# Nanobody mutants against a Verrucomicrobiota DUF4404 domain-containing protein

Target, a DUF4404 domain-containing protein: MIEDRIQQIEARLKESARIPGPAREELLSLLAALKAEVGTLDRKHEEDARSIAGFVDASAHEATRAEKQPKLAEAALNGLTASVESFEASHPKLAEVVNQIAVRLSNMGL

Starting nanobody, numbered sequentially along the chain: DVQLVESGGGLVHPGGSLRLSCAASGRDSDIVAMGWFRQAPGKDREFVAAILTIVRSTYYADSVQGRFTISRDNDKNSVYLQMNSLKPEDTAVYYCAALTYFSWDTGTIEVAYWGRGTQVTVSS

Predicted complex (target, then binder):
């Protein structure tokens, strides 16, 4: 389920003409890592994982749209940051992956 | 490019405290974490602490866990290392670092920029 949402984000990135090839490949690699980390989470974390996937989706959308909306991009990245706060101590690899995704998306979308 | 300038080093008695500061200037969009390393005489430079740039997770070497705290102030573009309960073994030159890769699980770290270092001496 959550993995399916990540796959949909991957598909949109593959089809986007607005992402330079090297940045696309790096984001796809990071999304694959995110999918793997989310897949190892206990079911008790399902709602939190849905929030992570939702904010990654929103951040990717704002980073790849033709007409940039800086306030929406900022809000999406802030939401992504907040979504991993409960995982920082217990799931350091997940936090690392989300941080890298956020860095790359921020570089693209402001 | 990024320039890093450390300050706050000095001489302190065992059990004392110091706060190191690292002022960063410039930009590099590939930086994913900031960190502190240290090098004692005759030894290799070793990892001390790191903080991720967007998600604010912190990581510490076992030898400093519970005694040192890394933090950052985005408004001042600065990173800090609060060092408490200092021991003679903490004596080293401390380097601020900007990282392009950081993996706690594997211990793999890629440093793009180093500061020039600040001396910390813990001695009676």
């Amino acid at each position: 389920m959550i993995e399916d949402r990540i796959q949909q984000i991957e598909a949109r990135l593959k089809e986007s003409a607005r992402i330079p090839g090297p940045a696309r490949e790096e984001l796809l690699s990071l999304l694959a890592a995110l999918k793997a980390e989310v897949g190892t989470l206990d079911r008790k974390h399902e709602e939190d994982a849905r929030s992570i996937a939702g904010f990654v989706d929103a951040s990717a959308h704002e980073a790849t749209r033709a007409e940039k909306q800086p306030k929406l991009a900022e809000a999406a990245l802030n939401g992504l940051t907040a979504s991993v706060e409960s995982f920082e101590a217990s799931h350091p690899k997940l936090a690392e992956v989300v941080n890298q995704i956020a860095v790359r998306l921020s570089n693209m979308g402001l | 490019d990024v320039q890093l300038v450390e300050s706050g080093g000095g001489l302190v008695h065992p059990g004392g405290s110091l706060r190191l500061s690292c002022a960063a200037s410039g930009r590099d969009s590939d930086i994913v974490a900031m960190g502190w390393f240290r090098q004692a005489p005759g030894k290799d430079r070793e990892f001390v602490a790191a903080i991720l740039t967007i998600v604010r997770s912190t990581y510490y070497a076992d030898s400093v866990q519970g005694r040192f705290t890394i933090s950052r102030d985005n408004d001042k573009n600065s990173v800090y290392l609060q060092m408490n309960s200092l021991k003679p073994e903490d004596t080293a030159v401390y380097y601020c670092a900007a990282l392009t890769y950081f993996s706690w699980d594997t211990g793999t770290i890629e440093v793009a920029y180093w500061g020039r270092g600040t001396q910390v001496t813990v001695s009676s």

All structures and outcomes described here are predictions from a structural model and have not been verified by measurement.

## 1. L52K

L52K is predicted to be strongly unfavorable for binding. Leu52, in the binder's CDR2 loop, rests against target Glu96 and Asn99, whereas the lysine mutant cannot be placed reliably on the target. A positive charge near Glu96 might seem attractive, but the position probably needs leucine's compact, nonpolar shape more.

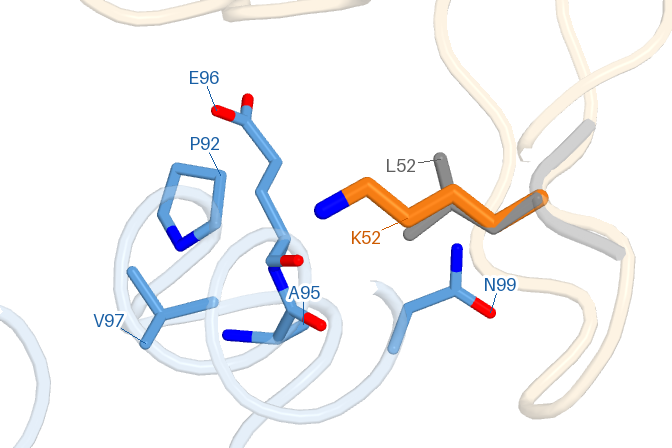
L52K laid onto the earlier pose near target Ala95, Glu96 and Asn99, with the old side chain gray, the new one orange and target residues blue. In every panel, a dashed line is a polar contact in that particular model; the description keeps to bonds found in a majority of the models.

## 2. S29T + I31F + V32F + R56N

Applied to the best design so far, still the starting sequence, S29T + I31F + V32F + R56N is predicted to disfavor binding. In the original CDR1, Ser29 and Val32 make backbone hydrogen bonds with target Asn107 and Asn99, respectively, and Val32 lies against target Val103. The binder's Ile31 and Arg56 are peripheral. The mutant's pose is uncertain; two adjacent phenylalanines may crowd the loop, although no change is isolated.

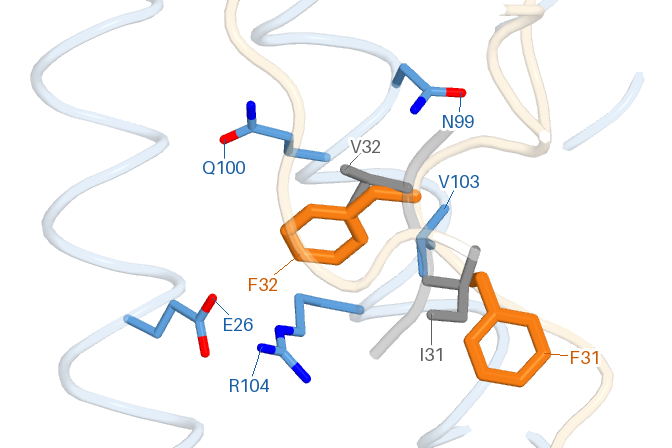
V32F and I31F near target Asn99, Gln100, Val103 and Arg104.

## 3. V32H + L52N + I54L + S103Q

The computed verdict on V32H + L52N + I54L + S103Q is strongly detrimental. The binder's Val32, Leu52 and Ile54 all meet target Asn99, and Ile54 also covers target Ala102 and Val103. Binder Ser103, in CDR3, is marginal. No dependable pose remains, perhaps because two nonpolar contact residues become polar at once.

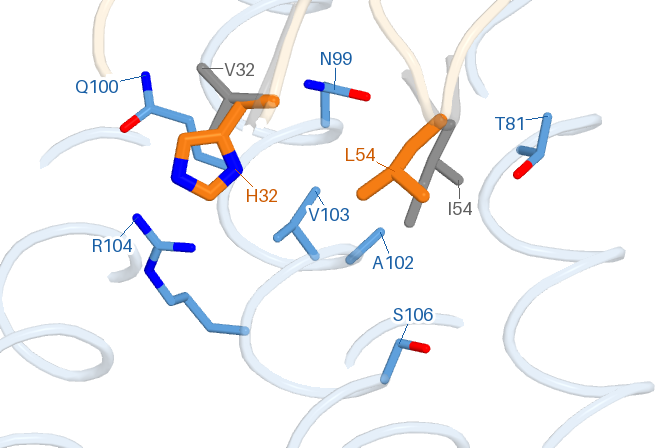
I54L and V32H laid onto the earlier pose near target Asn99, Ala102 and Val103.

## 4. S29T + L52V + V55L + S103T

Swapping in S29T + L52V + V55L + S103T is expected to leave the nanobody a much weaker binder. Its original Val55 sits against target Val84, Glu88 and Asn99, with a backbone hydrogen bond to Asn99. Each change is conservative, yet the model finds no convincing pose. Shortening position 52 while lengthening 55 may spoil a fit that depends on shape as well as hydrophobicity.

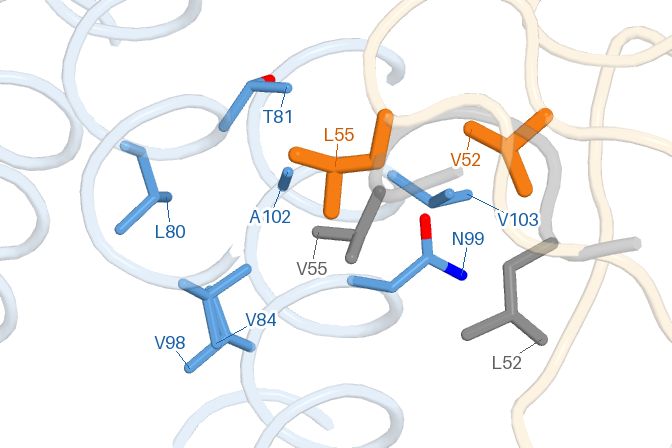
V55L and L52V near target Thr81, Val84, Val98 and Asn99.

## 5. L52M + I54L + Y59F + S103T

L52M + I54L + Y59F + S103T has an unfavorable predicted effect on binding. In the binder, Met52 keeps target Asn99 but loses Glu96, while Leu54 reproduces the isoleucine's contacts. Phe59 still touches target Pro92 but lacks the hydroxyl that bonded to its backbone. These losses may outweigh the gains, which include a backbone hydrogen bond between binder Thr103 and target Glu96.

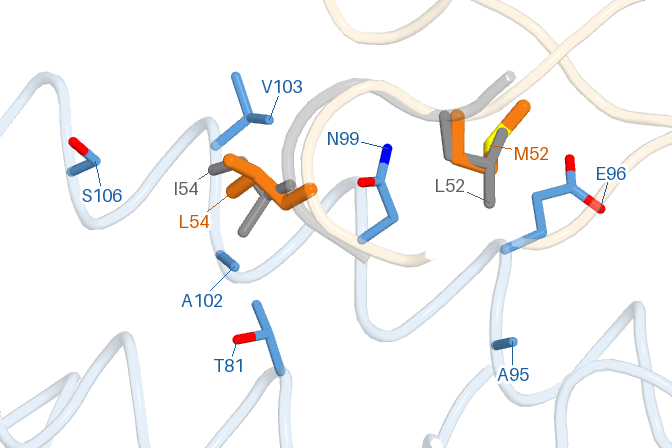
I54L and L52M near target Glu96, Asn99, Ala102 and Val103.

## 6. D30S + I54L + W104Y + D105S

Relative to the best design so far, D30S + I54L + W104Y + D105S disfavors binding in the model. Binder Leu54 retains its position's contacts, and Tyr104 keeps tryptophan's backbone hydrogen bond to target Glu96. The contacts do not explain the decline, although the serines remove negative charges near target Arg104 and Lys93.

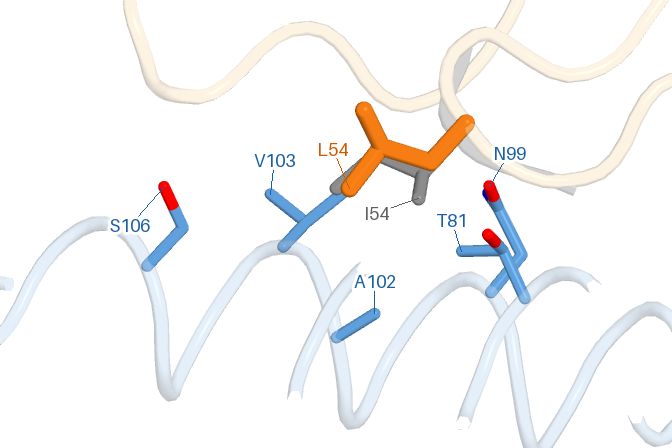
I54L near target Thr81, Asn99, Ala102 and Val103.

## 7. T53W

The T53W mutant is predicted to be beneficial and becomes the best design so far. Binder Thr53 only grazes target Asn99 and Val103, and tryptophan grazes just Asn99. Its neighbor Ile54, however, gains a backbone hydrogen bond to target Thr81. The large ring may therefore act indirectly, by adjusting how CDR2 sits.

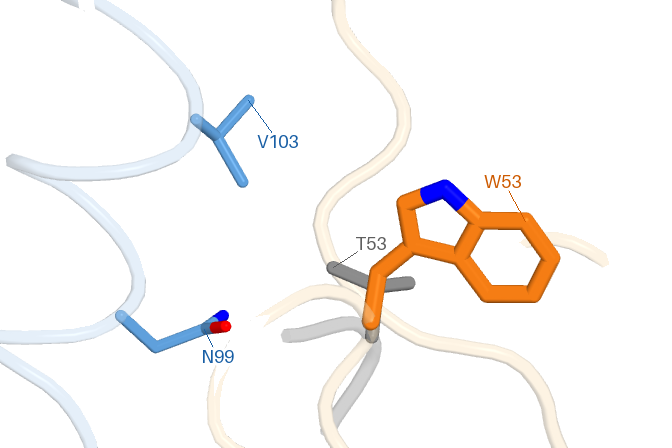
T53W near target Asn99 and Val103.

## 8. S29P + L99I + Y101T + D105E

Introducing S29P + L99I + Y101T + D105E gives a stronger predicted binder, and all four changes are carried forward. Binder Pro29 keeps the backbone hydrogen bond to target Asn107 and adds one to target Arg104. In CDR3, positions 99 and 101 make no stable target contact, and 105 stays marginal. Binder Phe102 settles against target Glu96, while binder Tyr59 and Trp104 loosen from target Pro92. Proline may stiffen CDR1 usefully, but the credit cannot be divided.

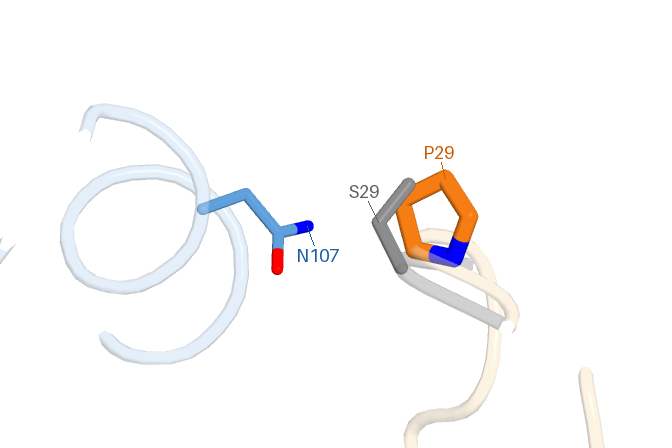
S29P near target Asn107.

## 9. D30S + I54N

For D30S + I54N, the modelled effect on binding is strongly unfavorable. Binder Asn54 preserves the backbone hydrogen bonds to target Thr81 and Asn99, but binder Val55 loses contact with Thr81. Asparagine still lies on target Ala102 and Val103, where a polar amide is probably a poor substitute for isoleucine. Losing the binder's Asp30 charge near target Arg104 may also contribute.

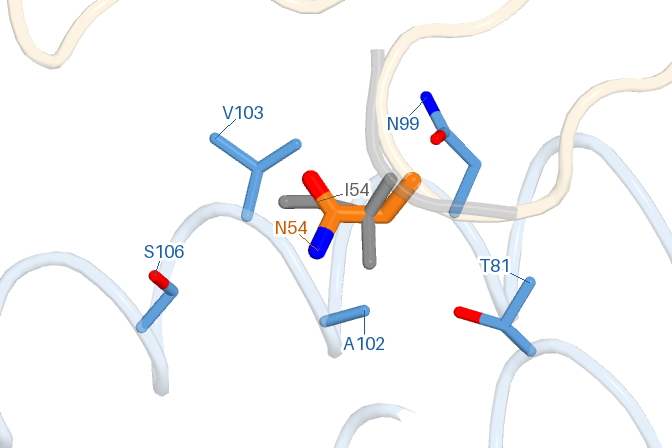
I54N near target Thr81, Asn99, Ala102 and Val103.

## 10. V32Y

Applied to the best design so far, V32Y is predicted to disfavor binding strongly. Binder Tyr32 keeps valine's backbone hydrogen bond to target Asn99, adds hydrogen bonds to target Glu26 and Arg104, and spreads over Gln100, Val103 and Arg104. The richer contacts do not account for the outcome. Accommodating the ring may carry a cost, consistent with the earlier phenylalanine and histidine mutants.

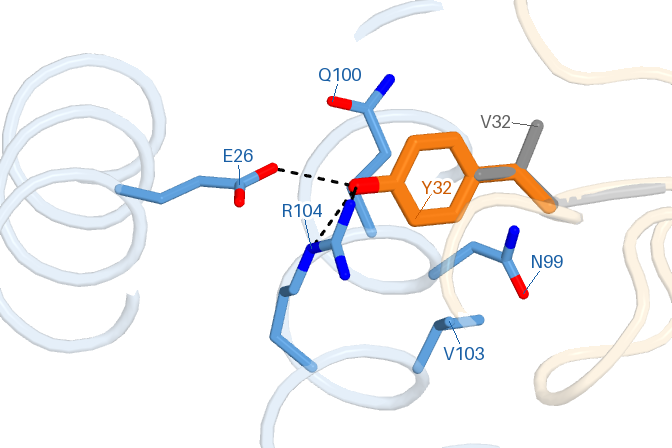
V32Y near target Glu26, Asn99, Gln100, Val103 and Arg104.

## 11. I54Y + S103R

The predicted verdict on I54Y + S103R is detrimental. Binder Tyr54 reaches a hydrogen bond with target Ser106 but gives up the backbone bond to target Thr81. Binder Arg103, like serine, only brushes target Glu96. The binder's Val55 and Arg56 engage target Glu88, while its Pro29 loses the bond to target Arg104. The larger side chains may shift the nanobody into a poorer fit.

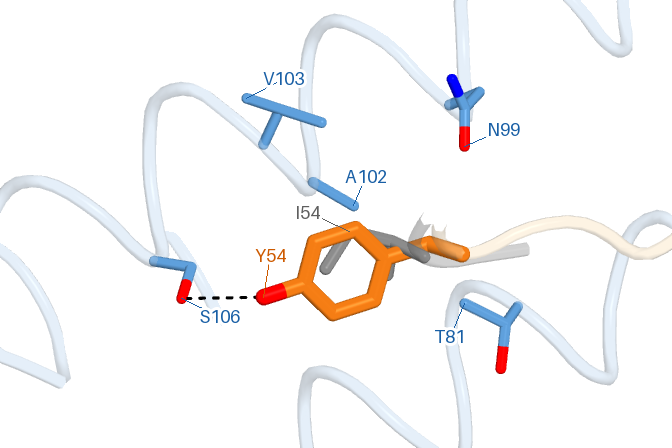
I54Y near target Thr81, Ala102, Val103 and Ser106.

## 12. Y59R + F102M

Swapping in Y59R + F102M is expected to leave the nanobody an about equally good binder, and the pair is not kept. Binder Arg59 lies against target Pro92 and hydrogen-bonds to its backbone, where Tyr59 had become marginal. Binder Trp104 also reaches Pro92, and binder Glu105 forms a salt bridge with target Lys93. Met102, however, gives up most of phenylalanine's contact with target Glu96, so gains and losses may cancel.

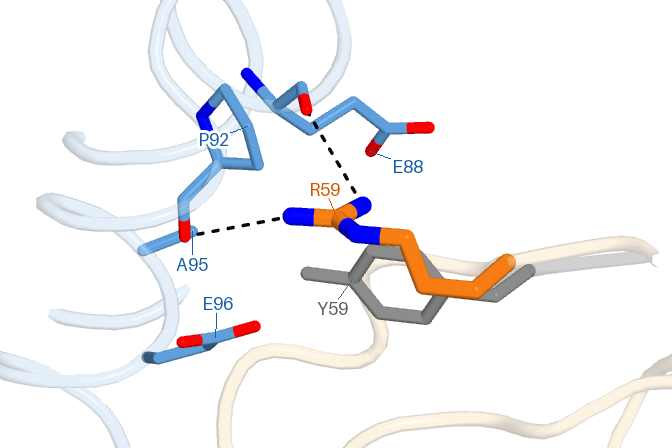
Y59R near target Glu88, Pro92, Ala95 and Glu96.

## 13. F102D + E105L

F102D + E105L is computed to be unfavorable for binding. Binder Asp102 loses the contact that phenylalanine made with target Glu96, plausibly because it is short and shares that residue's charge. The backbone hydrogen bond to Glu96 passes from binder Trp104 to Leu105, and the leucine removes a negative charge near target Lys93. Either change could be responsible.

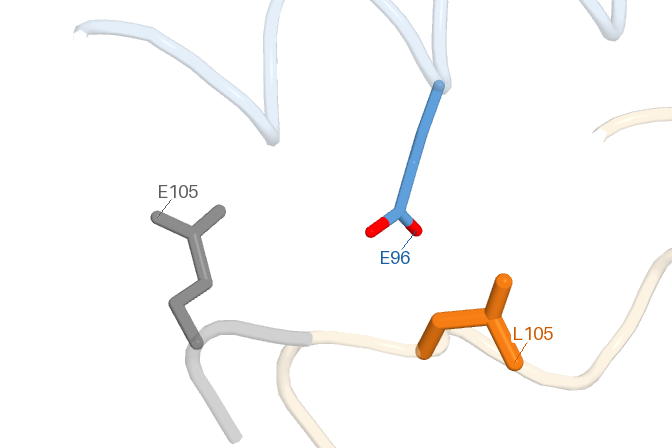
E105L near target Glu96, with the old binder laid onto the new pose.

## 14. Y59V

Made on the best design so far, Y59V disfavors predicted binding. Binder Tyr59 lightly touches target Pro92, Ala95 and Glu96, whereas valine holds no lasting contact. As in the Y59R + F102M mutant, binder Trp104 meets target Pro92 and binder Glu105 pairs with target Lys93, but this does not compensate. A longer side chain at 59 appears useful even when its contacts are light.

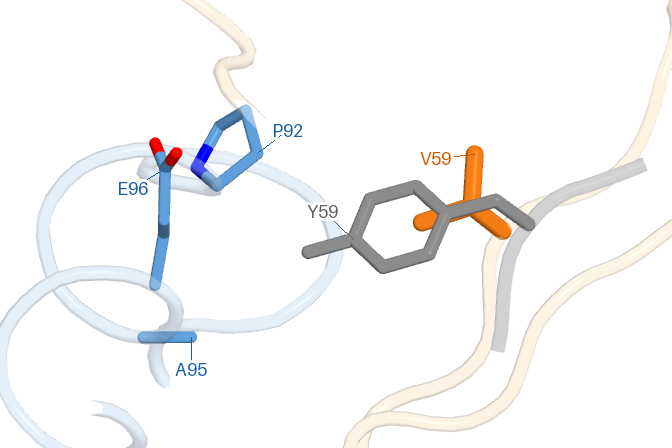
Y59V near target Pro92, Ala95 and Glu96.

## 15. L52W

The model rates the L52W mutant as strongly detrimental. At this stage, binder Leu52 fits against target Ala95, Glu96 and Asn99, and with tryptophan no reliable complex is predicted. The ring is probably too bulky. Together with L52K, this suggests that both size and chemistry are constrained here.

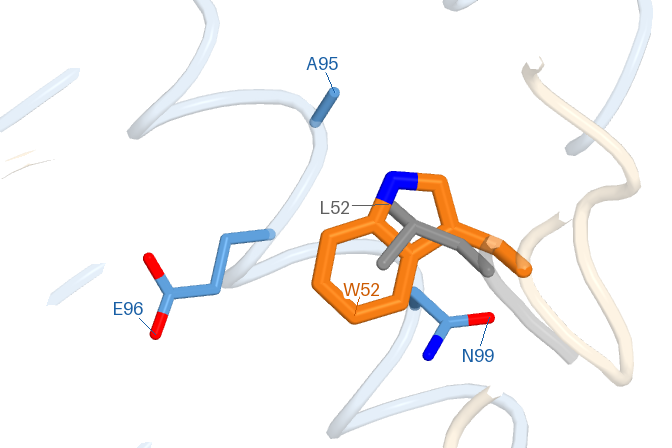
L52W near target Ala95, Glu96 and Asn99.

## 16. L52S + I54E

Introducing L52S + I54E yields a much weaker predicted binder. The binder's Leu52 and Ile54 together cover the target helix from Ala95 to Val103, and without them the pose is unresolved. Serine probably leaves a gap, while glutamate would bring a charge against target Ala102 and Val103. Their separate effects are unknown.

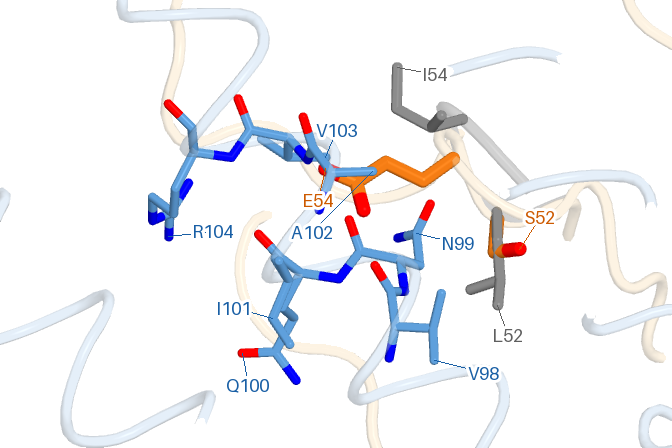
I54E and L52S laid onto the earlier pose near target Asn99, Ala102 and Val103.

## 17. I31T + R56G

I31T + R56G has a favorable predicted effect on binding, and this mutant becomes the best design so far. Binder position 31 only skims target Val103 before and after, and neither Arg56 nor Gly56 contacts the target consistently. The contacts offer no explanation. Glycine may ease the CDR2 turn beside Val55, but its effect is not separated from the threonine's.

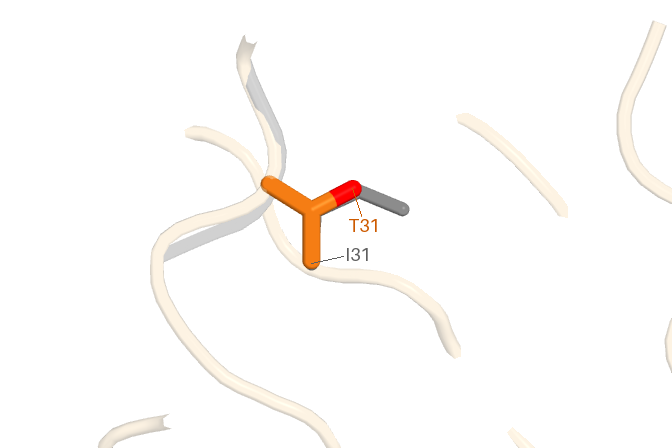
I31T, with no target residue close enough to be drawn.

## 18. Y59L + S103R

Applied to the best design so far, Y59L + S103R is expected to disfavor binding strongly. Binder Leu59 loses tyrosine's light contact with target Pro92 and Glu96, and binder Leu52 slips off Glu96. Binder Arg103 merely grazes target Glu96 and Gln100, forming no salt bridge. The result echoes Y59V, but S103R also appeared in an earlier weaker mutant, so both changes remain suspect.

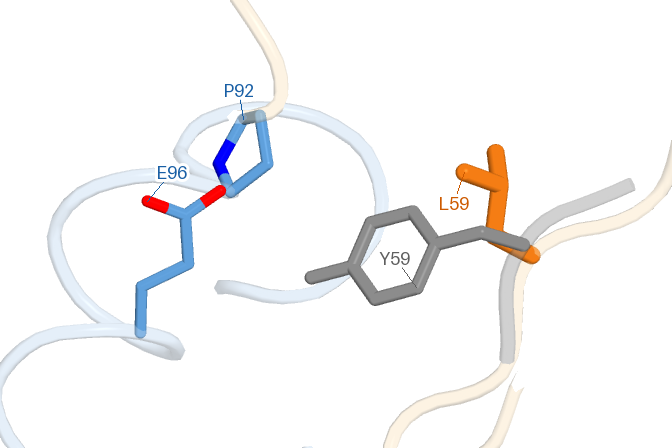
Y59L near target Pro92 and Glu96.

## 19. V55D

The computed verdict on V55D is strongly detrimental. Binder Val55 nestles among target Thr81, Val84, Val98 and Asn99, with a backbone hydrogen bond to Asn99. The aspartate mutant has no trustworthy pose. Burying a carboxylate in this largely nonpolar patch is probably costly, and nearby target Glu88 may add repulsion.

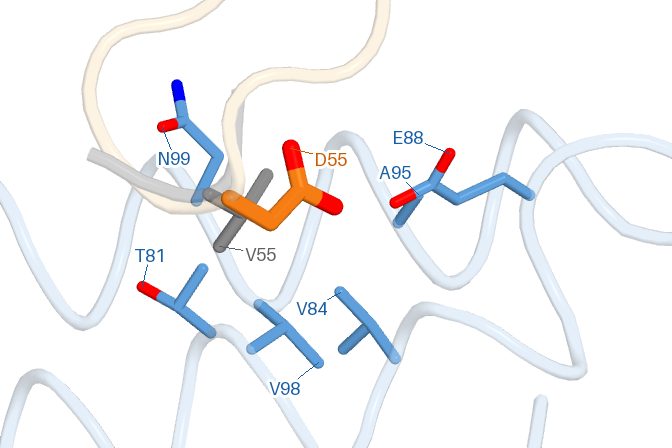
V55D laid onto the earlier pose near target Thr81, Val84, Glu88, Val98 and Asn99.

## Final design

The best design overall is mutant 17, which carries S29P + I31T + T53W + R56G + L99I + Y101T + D105E. Its predicted binding is far better than that of the starting nanobody, and its interface is modelled with confidence.

Final sequence: DVQLVESGGGLVHPGGSLRLSCAASGRDPDTVAMGWFRQAPGKDREFVAAILWIVGSTYYADSVQGRFTISRDNDKNSVYLQMNSLKPEDTAVYYCAAITTFSWETGTIEVAYWGRGTQVTVSS

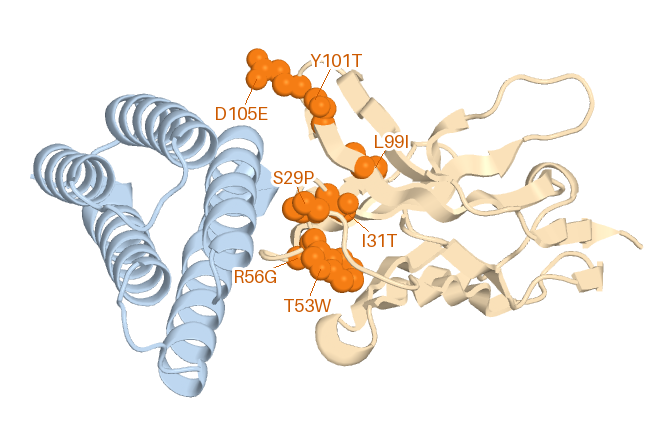
The whole final complex, with the target pale blue, the binder pale orange and the side chains that differ from the start as orange spheres.

## What the target wants from a binder

The predictions favor a closely fitted, nonpolar CDR2 on the target's helical surface around Asn99, which makes backbone hydrogen bonds with binder Val32, Ile54 and Val55. Binder Leu52 covers target Ala95, Glu96 and Asn99. Ile54 covers target Ala102 and Val103 and also bonds to Thr81, while Val55 fills the patch formed by target Thr81, Val84 and Val98. These positions appear to need aliphatic side chains of their original size, and Val32 is likewise best kept small. Every mutant altering any of these four fares worse in the model, although many carry other changes too.

At the edges, the favored binder has Pro29 bonded through the backbone to target Arg104 and Asn107, Asp30 in a salt bridge with Arg104, and Ser57 against target Glu88. Its aromatic Phe102 and Trp104 engage target Glu96, through packing and a backbone hydrogen bond, respectively. Binder position 59 seems to need a long side chain, tyrosine or possibly arginine, directed toward target Pro92.

The predictions argue against charge at binder positions 52 and 55, large rings at 32 and 52, and valine at 59. With less certainty, they also disfavor polar residues at 54, aspartate at 102 and arginine at 103. Extra contacts alone are a poor guide: the predicted gains come from leaving the central side chains intact and changing those around them, most clearly with tryptophan at 53.